# Reading an antibody interface with OsmC

The target is osmotically inducible protein OsmC from Chloroflexota, and the sequence shown may be one domain of it. The binding site is mostly helical, mixing nonpolar side chains with acidic and basic ones. The binder is an antibody Fv, made of heavy-chain and light-chain variable domains.

Target sequence: MHAPADANGGTPMDYLLAGVAGCTAIDVIGILQKKRQNVVGLEVQIHGTQAETAPNVFTKAHITYIVRGENISPAAVEQAIELSETKYCSASIMFQRSGTQVTTEYRIEETAPAGAAL

Starting design: VH: EVQLVESGGGLVQPGGSLKLSCAASGFTISDDMMNWVRQAPGKGLEWVARIFYFRGIIVTYYADSVKDRFTISRDDSKNTAYLQMNNLKTEDTAVYYCAREPFASPVSEFYWGQGTLVTVSS VL: QTVVTQEPSLTVSPGGTVTLTCGSSTGAVTEAHDVNWVQQKPGQAPRGLIGSTSHRFSGTPARFSGSLLGGKAALTLSGVQPEDEAEYYCLLRVKLLLVFGGGTKLTVL

Numbering runs sequentially along each chain shown, without an antibody numbering scheme. Nothing here is measured in a lab: structures and outcomes alike are computed predictions.

In the starting design, heavy-chain CDR-H2 lies against target I31, K34, L83, K87 and Y88, and its R55 forms a salt bridge with target D27. CDR-H3 meets target K34, K35 and the loop residue R36. The light-chain loops follow the target helix from P74 to L83. This design is the first running best, and each new design is built from, and compared with, the running best of the moment.

## Contacts along the target helices

Design 1 makes heavy-chain F103→W and light-chain A32→Y/L96→K. The predicted direction for binding is sharply downward. Beforehand, heavy-chain F103 rests against target K34 and K35, light-chain A32 meets target P74 and E78, and light-chain L96 nestles among target Q79, E82 and L83. The variant cannot be placed reliably, so its contacts are unknown. Lysine brings a charge to a spot that held a nonpolar side chain, which could be costly, but either enlarged side chain may also contribute.

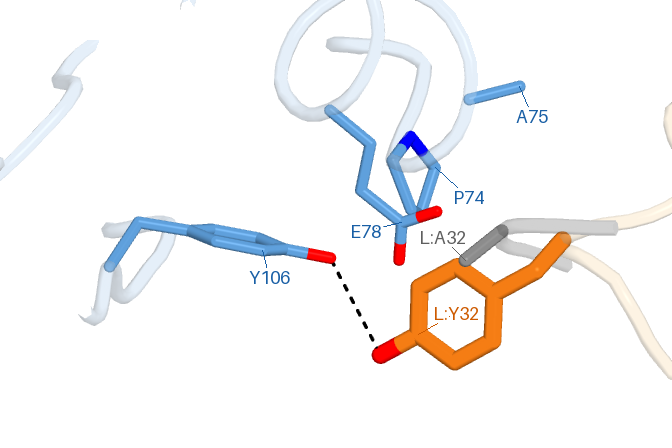
Light-chain A32→Y is shown near target P74, A75, E78 and Y106, with the old side chain gray, the new one orange and target residues blue. In every panel, a dashed line is a polar contact in that particular model; the text follows the consensus of the predictions, so the two can differ.

Design 2 makes heavy-chain F54→I/I57→F and light-chain L96→K. In this model, the edits appear to leave the antibody far worse at binding. In the running best, heavy-chain F54 lies against target I31, K34 and Y88, with a backbone hydrogen bond to Y88, and heavy-chain I57 leans on the same tyrosine. No dependable pose emerges for the variant. Moving the aromatic bulk along CDR-H2 may spoil that fit, although the light-chain lysine is again a suspect.

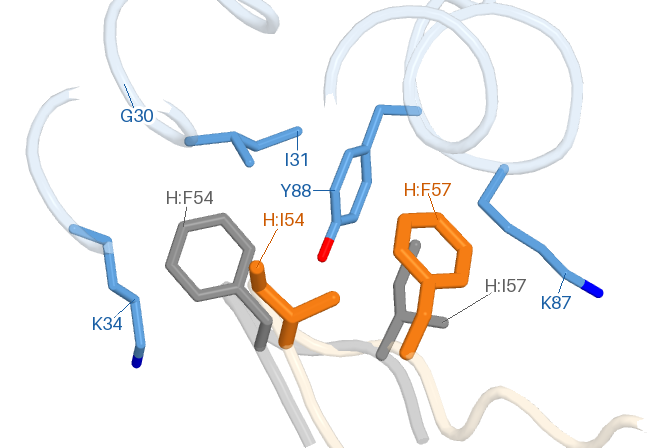
Heavy-chain F54→I/I57→F is shown with target G30, I31, K34, K87 and Y88.

Design 3 makes heavy-chain I57→E/V59→Y and light-chain D34→V/L96→R. By prediction, this variant may well bind far less tightly than the running best. Originally, heavy-chain I57 and V59 touch target Y88 and K87 respectively, and light-chain D34 touches target A75. The new arrangement is too uncertain to read. Arginine at light-chain 96 looks like a partner for target E82, but it replaces a leucine that also covers target L83. Adding charge at two nonpolar contacts is a plausible cause.

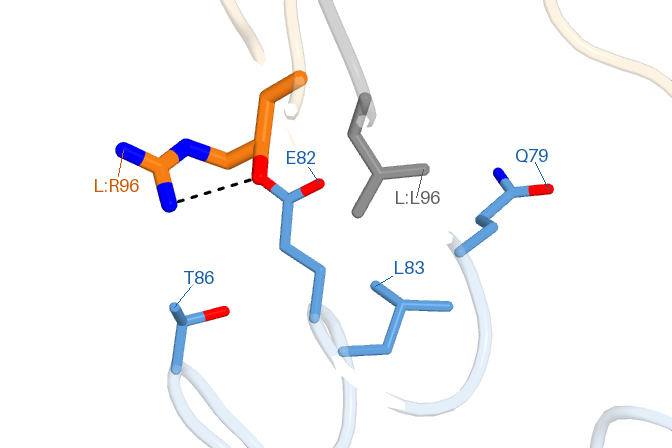
Light-chain L96→R is shown with target Q79, E82, L83 and T86.

Design 4 makes heavy-chain Y53→S. The predicted change in binding is essentially none. This CDR-H2 tyrosine has no steady hold on the target, and the serine only grazes target K34 and Y88. Nearby, heavy-chain F52 gains contact with target K34, heavy-chain R55 reaches target I26, and heavy-chain I57 adds a backbone hydrogen bond to target Y88. The ring seems dispensable, but the added contacts bring no clear benefit, and the starting design remains the running best.

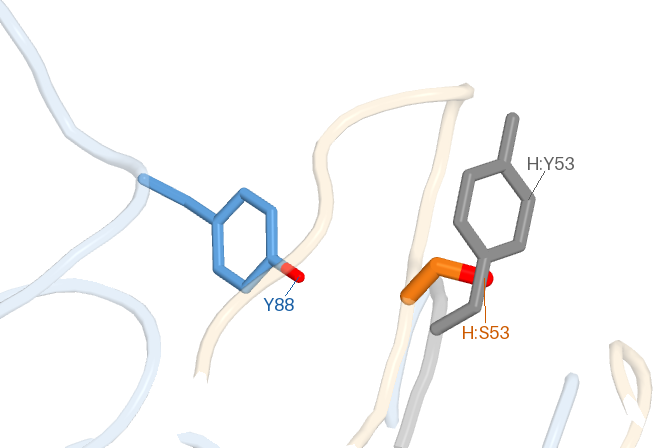
Heavy-chain Y53→S is shown with target Y88.

Design 5 makes heavy-chain A104→L and light-chain R93→N/K95→Y. As modelled, the antibody appears much worse at binding. Before the edits, heavy-chain A104 makes a backbone hydrogen bond to target R36, light-chain R93 lies along target Q79, and light-chain K95 forms a salt bridge with target E82. The variant has no trustworthy placement. Tyrosine cannot keep that charge pair, and leucine may crowd the target loop, but these effects cannot be separated.

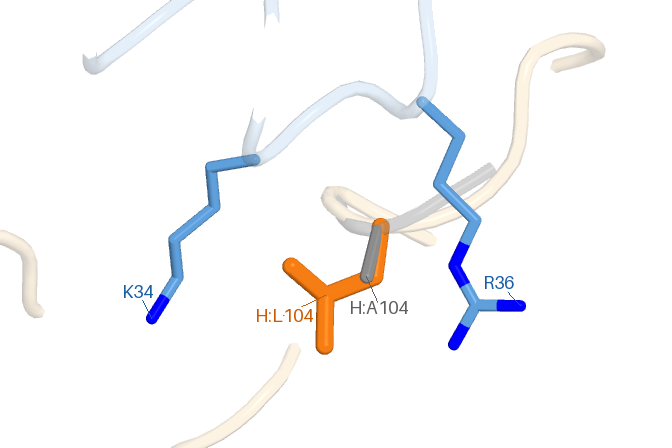
Heavy-chain A104→L is shown with target K34 and R36.

## CDR-H2 and the light-chain loops

Design 6 makes heavy-chain F54→M and light-chain E31→A/K95→F. On the prediction, it may well bind more tightly than the running best. Heavy-chain M54 keeps target I31 and K34 and the backbone hydrogen bond to Y88, while giving up packing against that tyrosine. Light-chain A31 only brushes target P74 and A75, where the glutamate rested on P74. Light-chain F95 trades the salt bridge for packing against target E78 and E82.

Elsewhere, heavy-chain R55 gains target G30 and Y88, and heavy-chain A104 exchanges its hydrogen bond to target R36 for packing. Removing a glutamate near an acidic helix may help, though no edit is isolated. All three carry forward in the new running best.

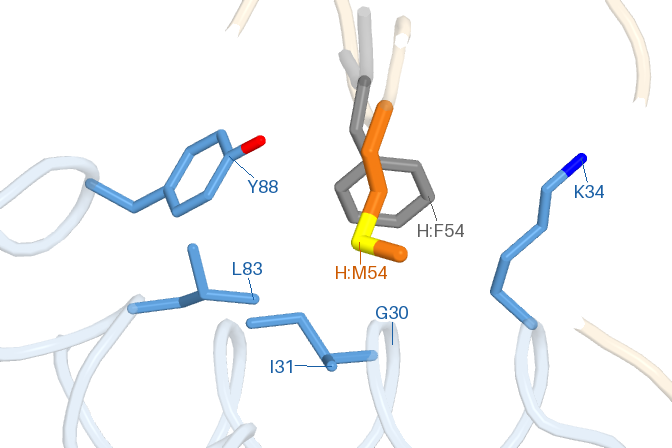
Heavy-chain F54→M is shown with target G30, I31, K34, L83 and Y88.

Design 7 makes heavy-chain M54→F. Predicted binding moves steeply downward. The ring keeps methionine's contacts and adds packing against target G30 and Y88, while heavy-chain R55 loses target G30 and heavy-chain A104 loses target R36. These shifts do not readily explain so large a drop. Methionine is favored in this background, so it stays.

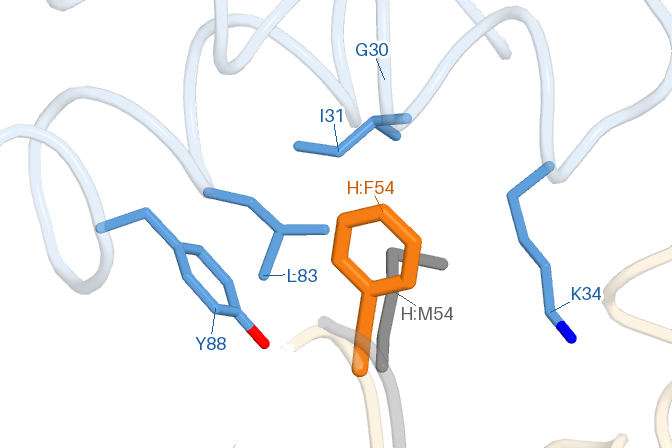
Heavy-chain M54→F is shown with target G30, I31, K34, L83 and Y88.

Design 8 makes heavy-chain M54→F and light-chain A31→E/A32→S/F95→K. In this model, the set appears to leave the antibody worse at binding. Heavy-chain F54 again adds packing with target G30 and Y88. Light-chain E31 settles against target P74, light-chain residue 32 shifts from target P74 to a hydrogen bond with E78, and light-chain K95 scarcely reaches target E82. This amounts to the starting sequence plus a serine, whose new hydrogen bond is evidently not enough to match design 6.

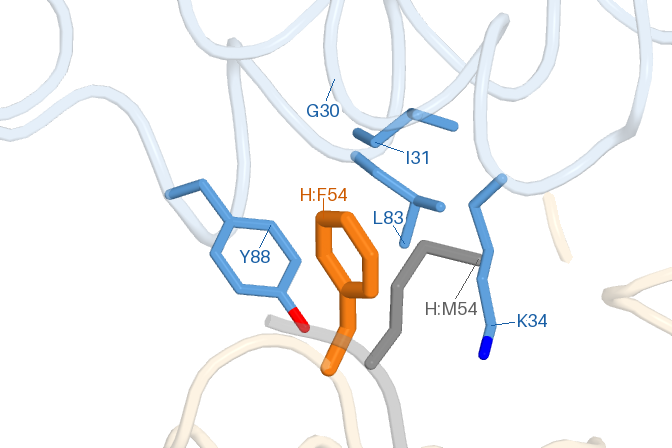
Heavy-chain M54→F is drawn among target G30, I31, K34, L83 and Y88.

Design 9 makes heavy-chain I57→L/V59→I/A104→I and light-chain L96→V. Taken as a whole, the variant is expected to bind far less tightly than the running best. There, heavy-chain I57 meets target Y88, heavy-chain V59 skims target L83, K87 and Y88, and heavy-chain A104 meets target R36. Light-chain L96 still spans target Q79, E82 and L83. The variant yields no reliable pose. Every edit stays aliphatic, which suggests that size and branching matter at one or more of these positions.

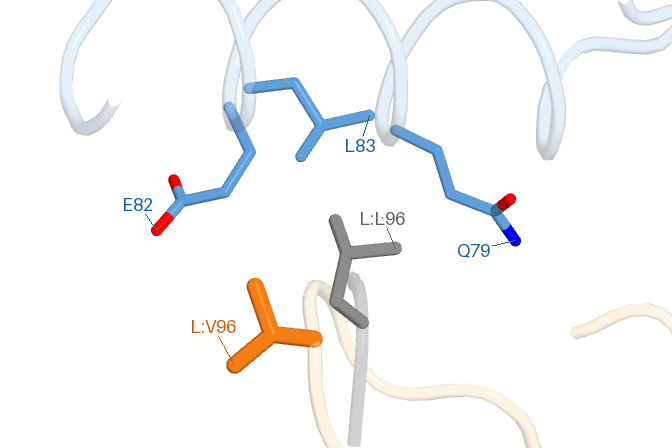
Light-chain L96→V, laid onto the earlier design's pose, is shown with target Q79, E82 and L83.

Design 10 makes heavy-chain I57→Y/A104→D and light-chain A31→F/A32→Y. The computed direction for binding is strongly downward. The two light-chain alanines sit by target P74, while the heavy-chain residues contact target Y88 and R36. Where their replacements would lie is unresolved. Aspartate could in principle pair with target R36, but the three new rings may demand more room than the interface offers.

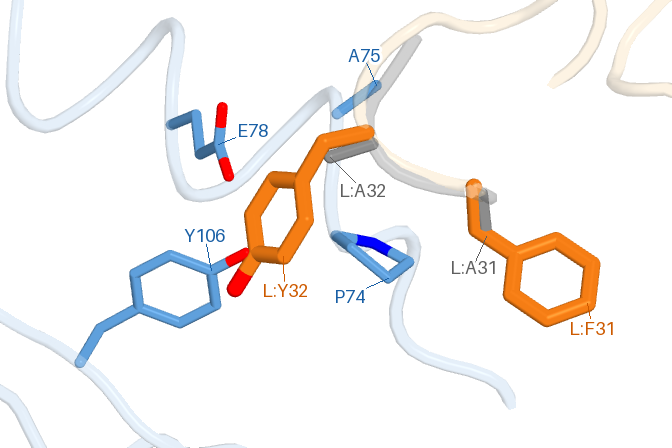
Light-chain A31→F/A32→Y, laid onto the earlier design's pose, is shown with target P74, A75, E78 and Y106.

Design 11 makes heavy-chain Y53→S/M54→F and light-chain R93→S/F95→K. In this model, the edits appear to leave the antibody better at binding. Heavy-chain F54 extends methionine's packing to target G30 and Y88, and the neighboring S53 lightly touches target Y88. Heavy-chain R55 gives up packing against target G30 and Y88 but hydrogen-bonds to the backbone of target I26. Target Y88 also gains a backbone hydrogen bond with heavy-chain I57 and packing from heavy-chain V59. Light-chain S93, like the arginine, hardly meets target Q79, and light-chain K95 keeps target E82 but not E78.

The same M54→F that costs so much in design 7 is thus part of a gain here. Perhaps a small neighbor lets CDR-H2 settle around the ring, although the light-chain edits could matter as much. All four carry forward.

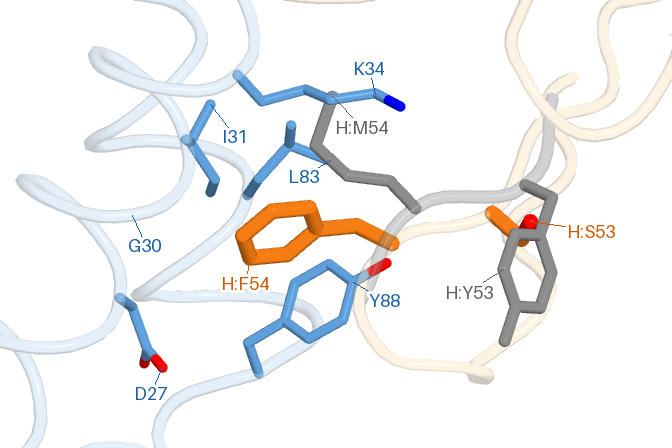
Heavy-chain Y53→S/M54→F is shown with target D27, G30, I31, K34, L83 and Y88.

## CDR-H3 and the surrounding loops

Design 12 makes heavy-chain D31→Y/F52→V/A104→W. As computed, it may well bind much less tightly than the running best. Heavy-chain residue 31 loses its faint contact with target K34, and valine fails to reach target L83 as the phenylalanine does. Heavy-chain A104 sits against target K34, whereas tryptophan merely skirts target K34, K35 and R36. Contact thins at all three positions, even where the side chain grows, which probably accounts for the loss.

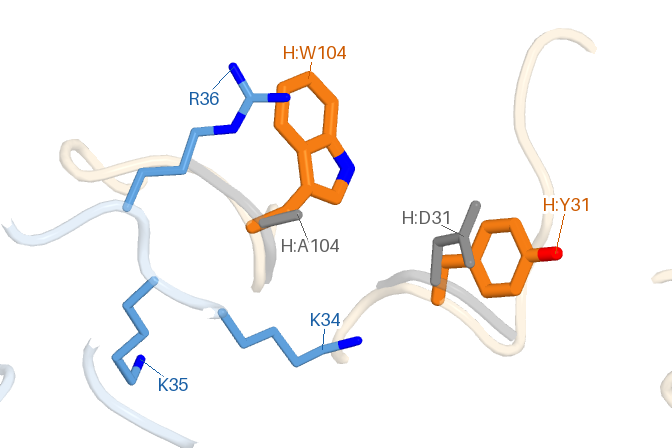
Heavy-chain D31→Y/A104→W is shown with target K34, K35 and R36.

Design 13 makes light-chain A32→Y. The predicted direction for binding is downward. The tyrosine keeps alanine's contact with target P74 and adds E78. However, light-chain A31 loses target P74, and heavy-chain F54 and A104 lose target K34, even as heavy-chain F52 and F103 gain contacts. A ring in this part of CDR-L1 seems to shift the seating of the whole Fv, and the alanine stays.

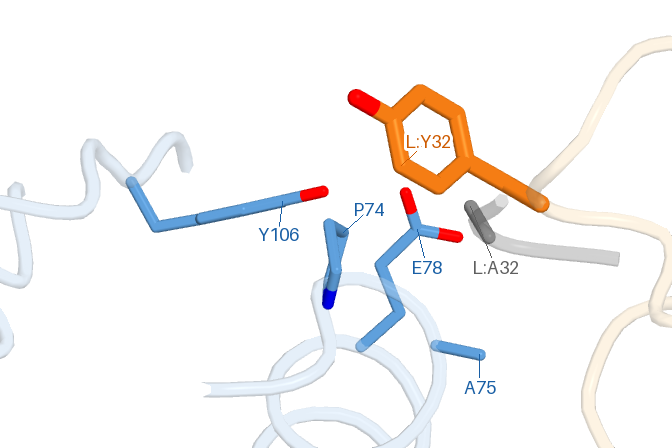
Light-chain A32→Y is shown with target P74, A75, E78 and Y106.

Design 14 makes heavy-chain V59→D/A104→G and light-chain R56→K/S93→R. In the model, the antibody appears worse at binding. Heavy-chain D59 replaces valine's packing against target K87 and Y88 with a hydrogen bond to Y88, while heavy-chain F54 and I57 lose their backbone hydrogen bonds to that residue. Heavy-chain G104 exchanges contact with target K34 for a backbone hydrogen bond to R36. Light-chain 56 still has no steady contact, and light-chain 93 remains marginal to target Q79. Disturbance around target Y88 is a reasonable explanation, though not an isolated one.

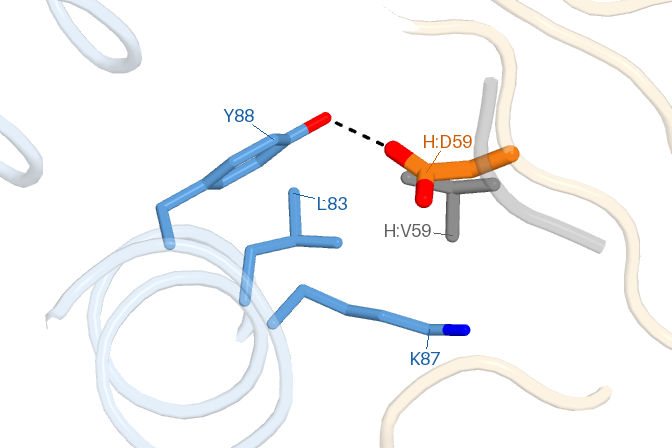
Heavy-chain V59→D is shown with target L83, K87 and Y88.

Design 15 makes heavy-chain E109→Y. Taken alone, this variant is predicted to bind more tightly than the running best. Neither side chain at this CDR-H3 position holds steady contact with the target, but heavy-chain A104 moves from target K34 to R36. Direct contacts do not explain the gain, which may come through loop shape or the removal of a negative charge. The edit is kept.

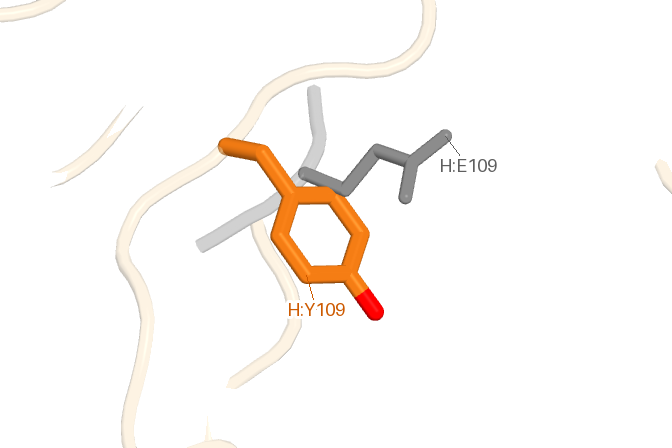
Heavy-chain E109→Y is shown, with no target residue close enough to be drawn.

## The whole interface

The overall best is design 15, which is predicted to bind far better than the start. It differs from the start by heavy-chain Y53→S/E109→Y and light-chain E31→A/R93→S, and its interface is modelled with confidence.

Final design: VH: EVQLVESGGGLVQPGGSLKLSCAASGFTISDDMMNWVRQAPGKGLEWVARIFSFRGIIVTYYADSVKDRFTISRDDSKNTAYLQMNNLKTEDTAVYYCAREPFASPVSYFYWGQGTLVTVSS VL: QTVVTQEPSLTVSPGGTVTLTCGSSTGAVTAAHDVNWVQQKPGQAPRGLIGSTSHRFSGTPARFSGSLLGGKAALTLSGVQPEDEAEYYCLLSVKLLLVFGGGTKLTVL

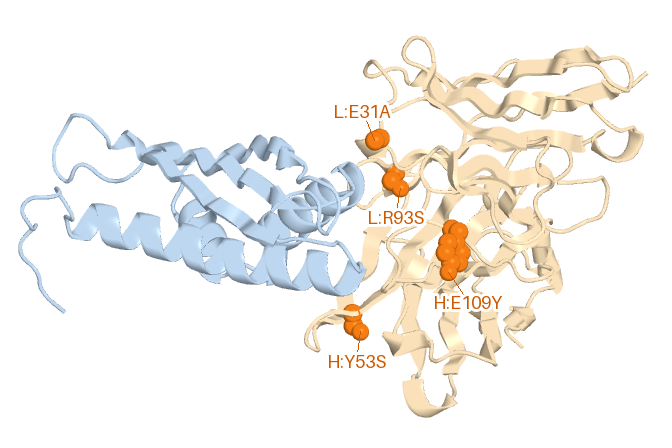
The whole final complex is shown with the target pale blue, the binder pale orange and the side chains that differ from the start as orange spheres.

The predictions favor a largely nonpolar CDR-H2 gathered around target Y88. Heavy-chain F54, I57 and V59 all lie against that ring, with F54 and I57 adding backbone hydrogen bonds and F54 also covering target G30, I31 and K34. The choice at heavy-chain 54 depends on context: methionine is preferred in design 6, while phenylalanine serves alongside heavy-chain S53 and light-chain S93 and K95. Aromatic heavy-chain F52 and framework Y61 cover target L83. In CDR-H3, F103 meets target K34 and K35, and the compact A104 and P106 meet target R36.

Positive side chains are favored opposite two target acids, with heavy-chain R55 at target D27 and light-chain K95 at target E82, although phenylalanine at light-chain 95 also appears in an improved design. The predictions also favor small residues at light-chain 31 and 32 beside target P74, leucine at light-chain 96 across target Q79, E82 and L83, and tyrosine over glutamate at heavy-chain 109, away from direct contact.

They argue against tyrosine at light-chain 32. More tentatively, since these edits come only in groups, they also argue against replacing light-chain L96 or heavy-chain I57, shrinking heavy-chain F52, enlarging heavy-chain A104, and placing acidic side chains beside target Y88.